How do you grip a protein surface that mixes exposed charges with greasy side chains? Each charge gives up water when a binder covers it and needs something in return, while the nonpolar groups next door need a close fit. Our target, a four helix bundle protein from the Patescibacteria group, poses just this problem.

Here is the target sequence: MFKFETLEVWKKSVEFANLMIEIADCIPRNYQYSFGDQLRRAGLSVPNCIAEGNGRRSTKESNQLYNVSKGSVYECINIIIILDMRKLIDWSIFDKRKVYKLAEEIAKMLTGLMRRK

And here is the starting antibody Fv: VH: DVQLQESGPSLVKPSQTLSLTCSVTGDSGGVAPLSWIRKFPGNRLEYMGYVFLSGRTYYNPSLKSRISITRDTSKNQYYLDLNSVTTEDTATYYCANQNFDYWGQGTLVTVSA VL: DIVLTQSPATLSVTPGNSVSLSCRASQSIGDHLHWYQQKSHESPRLLIKAASILESGIPSRFSGSGSGTDFTLSINSVETEDFGMYFCQQRKTSPRTFGGGTKLEIK

In silico complex, binder last:
């Protein structure tokens, strides 16, 4: 069992990444190459950078990766906003409040993690 | 470019479990979440629930204790189980893709002693 | 659950005339209302998405309008192939619900 598997922010980020992948899978085929692929990559980057940062020896290196993870959360939300403006997300099967709450929680936890000494 | 087809028994006895299969052929990458819908005699439609490729489900609360929707991704098949059926469950059962632009042809299931 | 009330229950029309079918939601659903046609012994066919967006392959004589709680499906110059059942469906909240339908029949 790797150390990062015990982190609450990592557990939430896996949930968030899976949700981003499910949303990407549901958009029309002609948006898959652009928005779908980008959402999947950004979604996966959130937990990937947490796991990698947790494995670095120095706090400086770890925080650089945690900051990239936080940036990927914002990238996901940006893509979600654009998809929503184009009416490409079915909010009867996805929970908009949960998506935003989970993103906010992850960003806050990453900020807190980067401030620890 | 995708085809959905329901299959299963046309007659089920009261108190038994109704079990149906939705087989997906063609471009199956865009069908999930897959939904089950039924149409009662008298043309009333009821949305029953859906399942994602991950196995995550939603069930209509009216059916919550009796319904199970599952899938086998290796077979491109989706399953509906409805427990403890009564004659009120007699309906034509449909599966449909996420956007409801592809529907199966429907299968009539009669619940009768 | 959001209740969709369709009216009239039955609408008799002579081919060539235009008709409007009503769907009223029990609470606001924005534009998250979809229209389906179902002919005898066939599966439902999606006509209109998001209140007003015509599905690919659907004749332009079909149109949809409305938002919030009141929605209309219009068929300009009804053809004999248009007779059958018409259902509205909301996709704003779960469970997704359908209206009771309007039967369009020849006068």
């Amino acid at each position: 069992m790797f150390k990062f598997e015990t982190l609450e922010v990592w557990k939430k980020s896996v949930e968030f990444a899976n949700l981003m992948i499910e949303i990407a899978d549901c958009i029309p085929r002609n948006y898959q190459y652009s928005f779908g692929d980008q959402l999947r990559r950004a979604g996966l980057s959130v937990p990937n950078c947490i796991a990698e940062g947790n494995g670095r020896r120095s706090t400086k290196e770890s925080n650089q990766l945690y900051n990239v993870s936080k940036g990927s959360v914002y990238e996901c939300i940006n893509i979600i906003i654009i998809l929503d403006m184009r009416k490409l997300i079915d909010w009867s099967i996805f929970d908009k409040r949960k998506v935003y709450k989970l993103a906010e929680e992850i960003a806050k936890m990453l900020t807190g993690l980067m401030r620890r000494k | 470019d995708v085809q959905l087809q329901e299959s299963g028994p046309s007659l089920v006895k009261p108190s038994q479990t109704l079990s149906l299969t939705c087989s997906v052929t063609g471009d199956s990458g865009g069908v999930a979440p897959l939904s089950w819908i039924r149409k009662f005699p008298g043309n009333r439609l009821e949305y029953m629930g859906y399942v994602f490729l991950s196995g995550r489900t939603y069930y209509n609360p009216s059916l919550k204790s009796r319904i199970s929707i599952t899938r086998d991704t290796s077979k491109n098949q989706y399953y509906l189980d409805l427990n403890s059926v009564t004659t009120e469950d007699t309906a034509t059962y449909y599966c449909a893709n996420q956007n409801f632009d592809y529907w199966g042809q429907g299968t009539l299931v009669t619940v009768s002693a | 659950d959001i209740v969709l009330t369709q009216s009239p229950a039955t609408l008799s029309v002579t081919p060539g005339n235009s008709v409007s079918l009503s769907c009223r939601a029990s609470q606001s659903i924005g534009d998250h209302l979809h229209w389906y046609q179902q002919k005898s012994h066939e599966s439902p066919r999606l006509l209109i998405k998001a209140a007003s967006i015509l599905e690919s392959g659907i004749p332009s004589r079909f149109s949809g309008s409305g938002s919030g709680t009141d929605f209309t499906l219009s068929i300009n110059s009804v053809e004999t192939e248009d007779f059958g059942m018409y259902f509205c469906q909301q996709r704003k909240t779960s469970p997704r619900t359908f209206g009771g339908g309007t039967k369009l029949e020849i006068k």

Residues are numbered sequentially along each chain, with no antibody numbering scheme. Binder residues are marked heavy-chain or light-chain, and the rest are the target's. Every structure and binding effect you will see comes from computation rather than measurement.

The site has a helical part, with Glu22, Asp25, Cys26 and Arg29, and a loop part, with Lys87 and Asp90 through Phe94. At the start, the heavy chain meets the helix, Ile93 and Phe94, while the light chain meets Lys87, Asp90 and Ser92. We compare each variant with the working design, the best one so far.

## Heavy-chain 98 and light-chain 96

We begin with heavy-chain Gln98Glu and light-chain Arg96Leu, and predicted affinity decreases sharply. In the starting design, the glutamine rests against Cys26 and hydrogen-bonds to its backbone, while the arginine forms a salt bridge with Asp90 and a hydrogen bond with Ser92. The variant has no reliable binding pose. Glutamate lacks the amide's hydrogen-bond donor and leucine cannot pair with an acid, so either swap could be responsible.

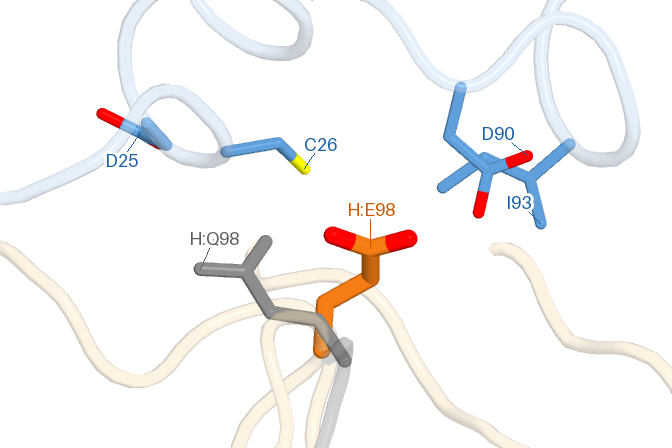
Heavy-chain Gln98Glu near Asp25, Cys26, Asp90 and Ile93, with the old side chain gray, the new one orange and the target blue, as in all close-ups. Here and below, any dashes link polar atoms that lie close in one sampled model; the description keeps to bonds found in a majority of the models.

## Light-chain 50

With light-chain Ala50Phe, the modelled interface improves. The alanine in CDR-L2 has no lasting contact, whereas the ring lies against Lys87, probably exploiting the hydrocarbon stretch of the lysine. Elsewhere, light-chain Arg91 gains a salt bridge with Asp90, and heavy-chain Tyr50 loses its hydrogen bond to the Ile93 backbone. This becomes our working design.

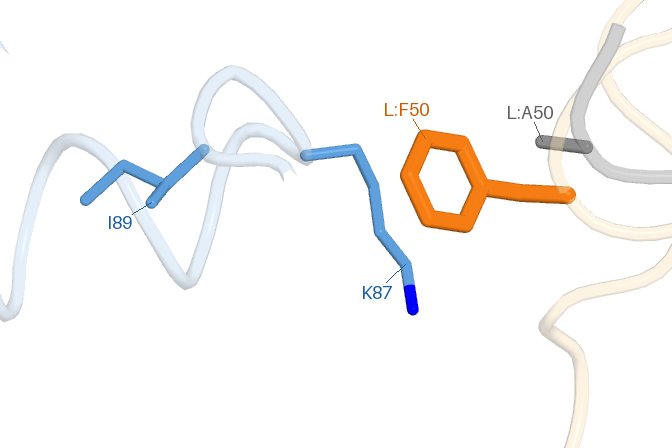
Light-chain Ala50Phe beside Lys87 and Ile89.

## Heavy-chain 54 and 56

Next, heavy-chain Ser54Thr with heavy-chain Arg56Gln is expected to hurt badly. Both original CDR-H2 residues engage Glu22, the serine through a hydrogen bond and the arginine through a salt bridge. After the swaps, the antibody cannot be placed with confidence. Losing the positive charge is a plausible cause, but threonine's extra methyl group might also interfere, and we cannot separate the two.

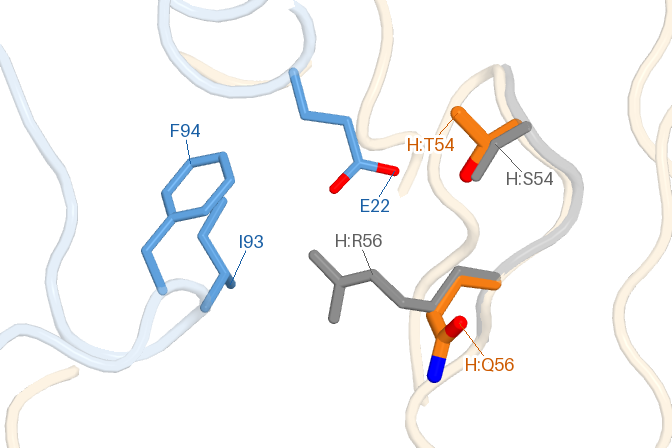
Heavy-chain Arg56Gln and Ser54Thr, laid onto the earlier design's pose, with Glu22, Ile93 and Phe94.

## Light-chain 93

Light-chain Thr93Val leaves predicted affinity about the same. The threonine in CDR-L3 has no steady partner, and the similarly shaped valine only grazes Ser92, which suggests the hydroxyl matters little. The salt bridge from light-chain Arg91 to Asp90 disappears without evident cost. We keep the threonine.

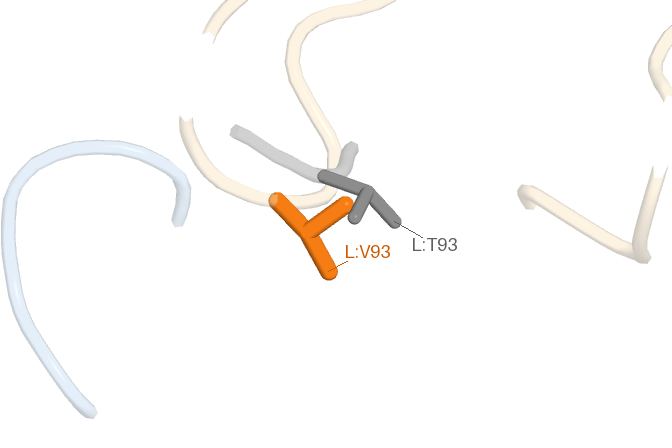
Light-chain Thr93Val, with no target residue close enough to be drawn.

## Heavy-chain 50

Now take heavy-chain Tyr50Ala: the modelled interface deteriorates. The tyrosine sits against Ile93, and alanine no longer reaches it, presumably leaving that nonpolar side chain less well covered. Light-chain Ser94 also loses its hydrogen bond to the Ser92 backbone. Heavy-chain Arg56 settles closer against Glu22, apparently too little to compensate, and the tyrosine stays.

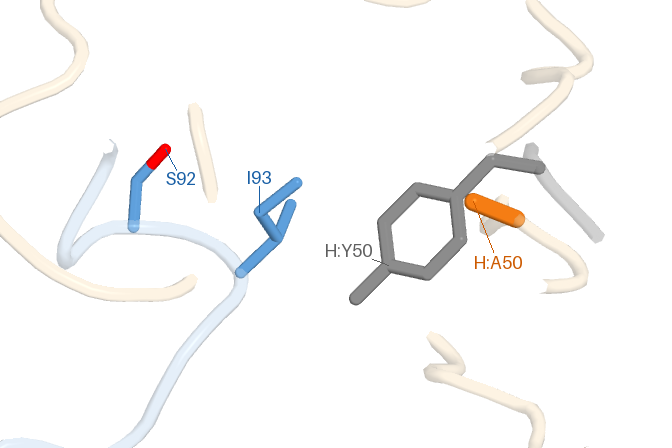
Heavy-chain Tyr50Ala near Ser92 and Ile93.

## Back to light-chain 50

What about light-chain Phe50Glu? The modelled interface is essentially unchanged. Glutamate lies along Lys87 as the ring does, and although the charges are opposite, no salt bridge appears. Reaching the lysine may therefore matter more than being aromatic. With nothing gained, we stay with phenylalanine.

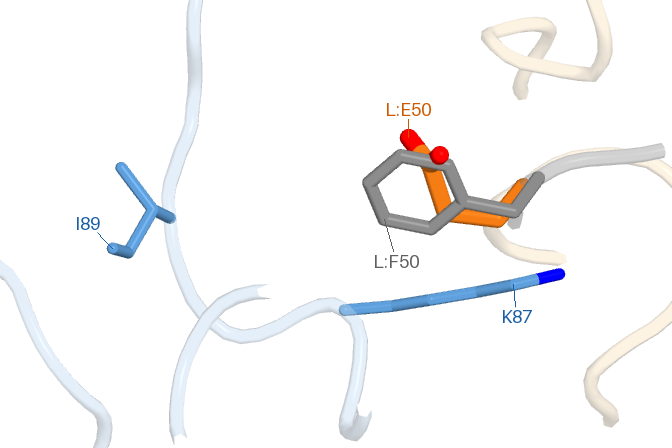
Light-chain Phe50Glu beside Lys87 and Ile89.

## Heavy-chain 52

For heavy-chain Phe52Asn, predicted affinity decreases steeply. The ring in CDR-H2 spans both parts of the site, touching Glu22 and Cys26 on the helix and Ile93 and Phe94 in the loop. With asparagine, no dependable pose emerges. A short, polar amide is probably a poor filler for this largely nonpolar space, and we drop the variant.

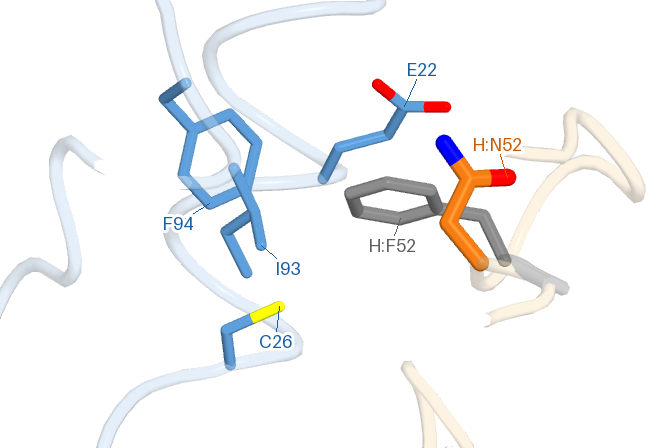
Heavy-chain Phe52Asn, laid onto the earlier design's pose, among Glu22, Cys26, Ile93 and Phe94.

## Heavy-chain 102

Heavy-chain Tyr102Leu is expected to make little difference. Neither residue at this end of CDR-H3 keeps a contact with the target, so exchanging a ring for a branched chain has little to act on. The working design stands.

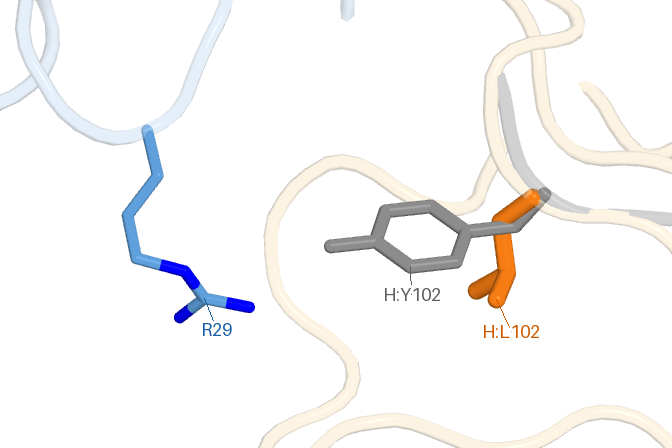
Heavy-chain Tyr102Leu, shown with Arg29.

## Back to heavy-chain 98

Here we make heavy-chain Gln98Asn, and predicted affinity increases. Both amides rest against Cys26 and hydrogen-bond to its backbone, so the contacts alone do not explain the gain. Asparagine is one methylene shorter and may make the same bond with less flexibility to give up. We carry it forward.

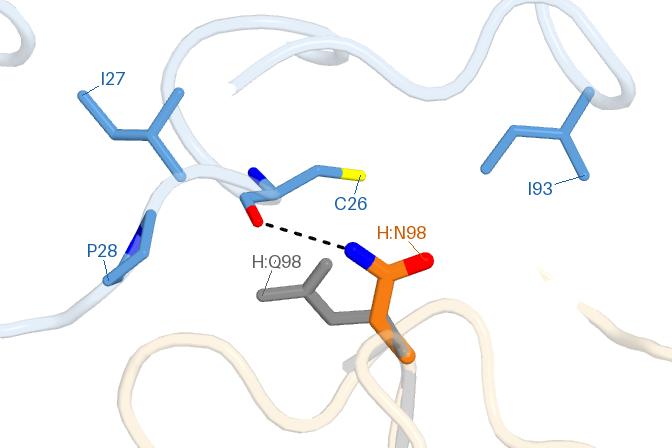
Heavy-chain Gln98Asn near Cys26, Ile27, Pro28 and Ile93.

## Light-chain 50 again

The reversal light-chain Phe50Ala is expected to hurt. The contact with Lys87 goes with the ring, light-chain Ile53 loses touch with that same lysine, and light-chain Arg96 loses its hydrogen bond to Ser92. Put this beside the glutamate variant and a pattern emerges: the position seems to need a side chain long enough to reach Lys87. Phenylalanine remains.

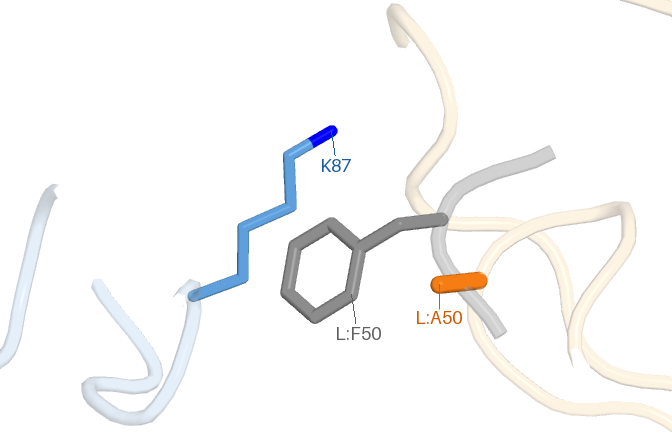
Light-chain Phe50Ala, shown with Lys87.

## Heavy-chain 33 and 56

When we combine heavy-chain Pro33Arg and heavy-chain Arg56Ala, the modelled interface deteriorates severely. The proline in CDR-H1 normally nestles against Cys26 and Ile93, and the arginine pairs with Glu22. The variant finds no convincing pose. It puts a long, charged side chain in a nonpolar spot and also removes a salt bridge, and either could do the damage.

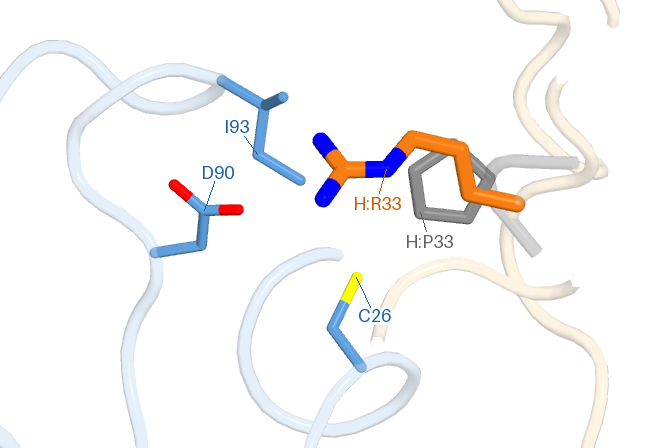
Heavy-chain Pro33Arg, laid onto the earlier design's pose, with Cys26, Asp90 and Ile93.

## Heavy-chain 27

Predicted affinity holds steady with heavy-chain Asp27Glu. Either acid in CDR-H1 lies against Arg29 and forms a salt bridge with it. The flexible arginine can presumably accommodate both lengths, and we keep aspartate in the working design.

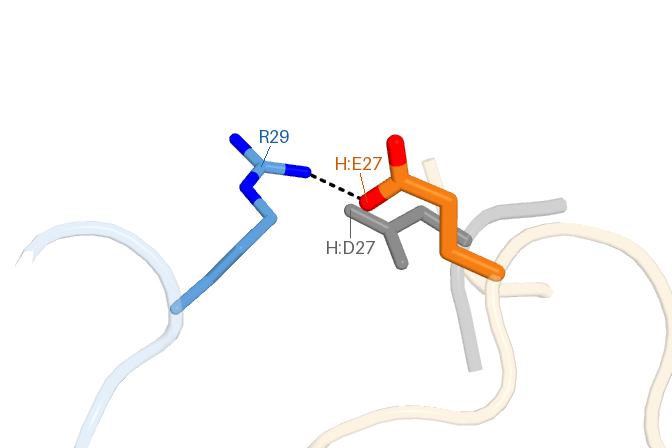
Heavy-chain Asp27Glu facing Arg29.

## Heavy-chain 52 and light-chain 32

Heavy-chain Phe52Met arrives together with light-chain His32Lys, and the pair is expected to help. Methionine takes over the ring's contacts with Glu22, Cys26 and Phe94, while neither histidine nor lysine holds on to the target. Light-chain Arg96 now touches Ile93, and heavy-chain Asn98 no longer lies snugly against Cys26.

We cannot credit either swap alone. Still, methionine is accommodated where asparagine is not, which suggests that nonpolar bulk is what counts here. Both swaps join the working design.

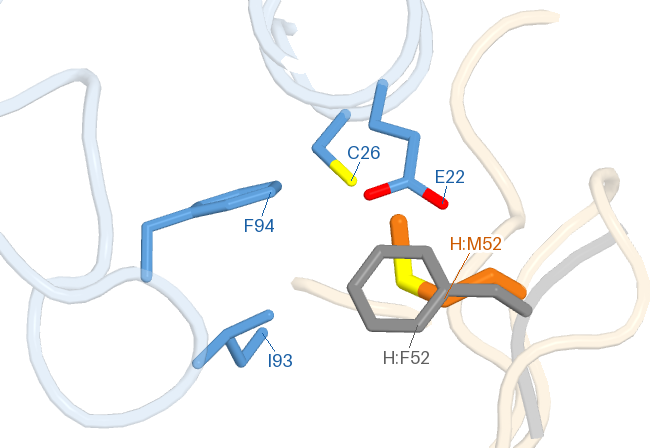
Heavy-chain Phe52Met among Glu22, Cys26, Ile93 and Phe94.

## Heavy-chain 53

With heavy-chain Leu53Arg, the modelled interface is neither better nor worse. Leucine just brushes Asp25, and arginine makes fuller contact but no salt bridge. An opposite charge nearby evidently guarantees nothing, perhaps because both groups remain well hydrated. We retain leucine.

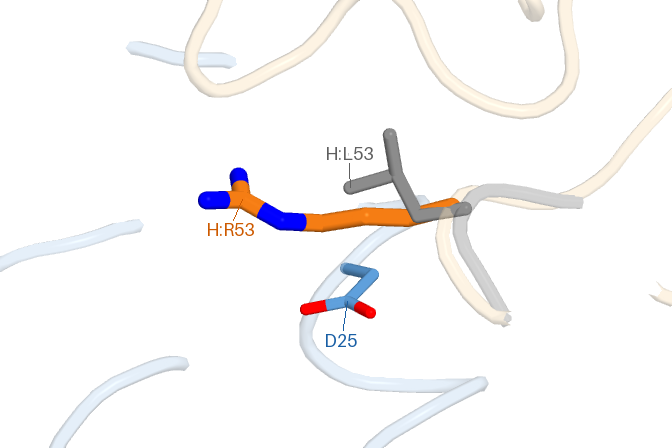
Heavy-chain Leu53Arg next to Asp25.

## Heavy-chain 27 and light-chain 92

Pair heavy-chain Asp27Glu with light-chain Lys92Tyr, and predicted affinity increases. The glutamate keeps the salt bridge to Arg29, with less side-by-side contact. The tyrosine, like the lysine it replaces, only skims Trp91 and Ser92. Heavy-chain Ala32 gains contact with Asp25, while heavy-chain Pro33 loses Cys26.

The acid swap was neutral alone in an earlier design, which hints at the tyrosine or the combination, but the contacts offer no clear explanation. We adopt both.

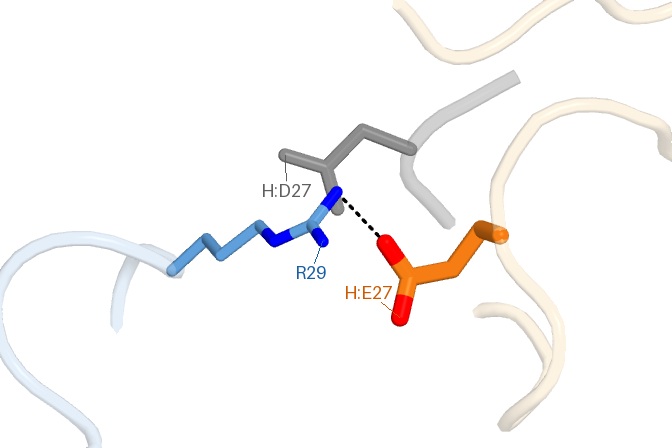
Heavy-chain Asp27Glu with its partner Arg29.

## Heavy-chain 33 and 50

Heavy-chain Pro33Ser plus heavy-chain Tyr50Ala is expected to hurt a great deal. Both original residues press against Ile93, and neither replacement keeps a contact. Heavy-chain Met52 also loses Glu22 and Cys26, and light-chain Ser94 loses its bond to the Ser92 backbone.

New contacts form, from heavy-chain Ala32 to Cys26, heavy-chain Ser54 to Glu22 and light-chain Arg91 to Asp90, but apparently cannot replace the cover on Ile93. The predicted loss exceeds that from removing the tyrosine alone in an earlier design, so the proline probably contributes too. We keep both originals.

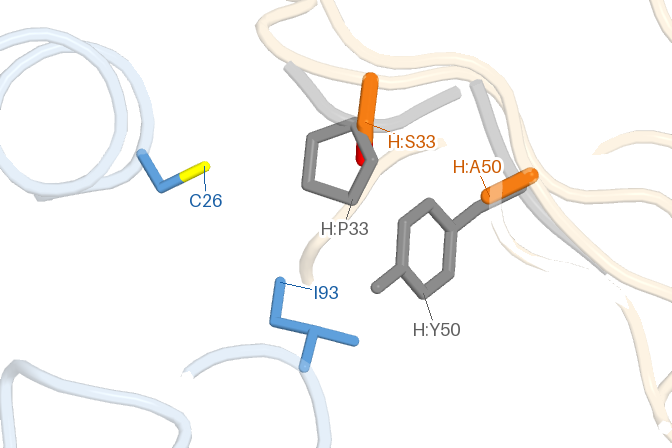
Heavy-chain Pro33Ser and Tyr50Ala near Cys26 and Ile93.

## Light-chain 52 and 93

Light-chain Ser52Asn with light-chain Thr93Val brings no real change in predicted affinity. The first position stays clear of the target with either residue, and the second only brushes Ser92 before and after. Both seem peripheral, and neither swap is kept.

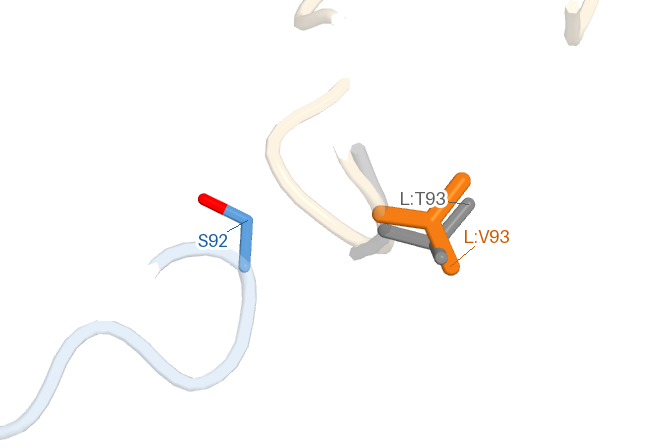
Light-chain Thr93Val near Ser92.

## What this target wants

Our best design overall carries heavy-chain Asp27Glu, Phe52Met and Gln98Asn, and light-chain His32Lys, Ala50Phe and Lys92Tyr. Its predicted affinity is far higher than at the start, and its interface is modelled with confidence.

Here is its sequence: VH: DVQLQESGPSLVKPSQTLSLTCSVTGESGGVAPLSWIRKFPGNRLEYMGYVMLSGRTYYNPSLKSRISITRDTSKNQYYLDLNSVTTEDTATYYCANNNFDYWGQGTLVTVSA VL: DIVLTQSPATLSVTPGNSVSLSCRASQSIGDKLHWYQQKSHESPRLLIKFASILESGIPSRFSGSGSGTDFTLSINSVETEDFGMYFCQQRYTSPRTFGGGTKLEIK

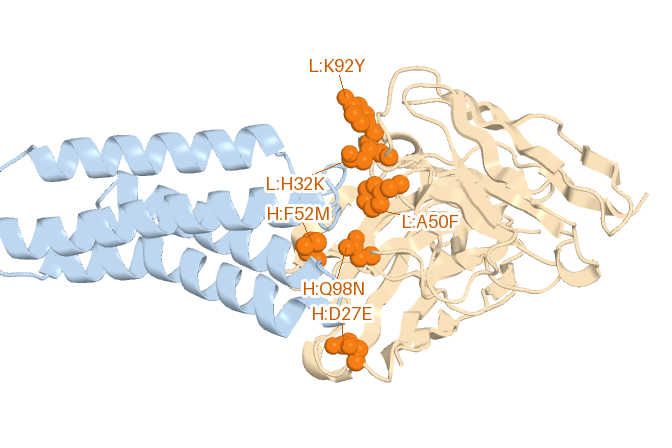
The final complex, with the target pale blue, the binder pale orange and the side chains that differ from the start as orange spheres.

The predictions favor nonpolar cover across Cys26, Ile93 and Phe94. Heavy-chain Pro33 and Tyr50 meet Ile93, and a large nonpolar residue at heavy-chain 52, methionine or phenylalanine, links helix to loop. The Cys26 backbone suits an amide at heavy-chain 98, preferably asparagine.

Around that core, they favor keeping the charges paired: heavy-chain Arg56, supported by Ser54, with Glu22; either acid at heavy-chain 27 with Arg29; light-chain Arg91 and Arg96 with Asp90; and light-chain Asp31 with Lys87. That lysine also wants a side chain at light-chain 50 long enough to lie against it.

What the predictions discourage is shrinking the core residues or making them polar. Variants that remove heavy-chain Arg56 or light-chain Arg96 also fare badly, though always alongside another swap. And at the rim, simply placing an opposite charge near Asp25 or Lys87 is not expected to help.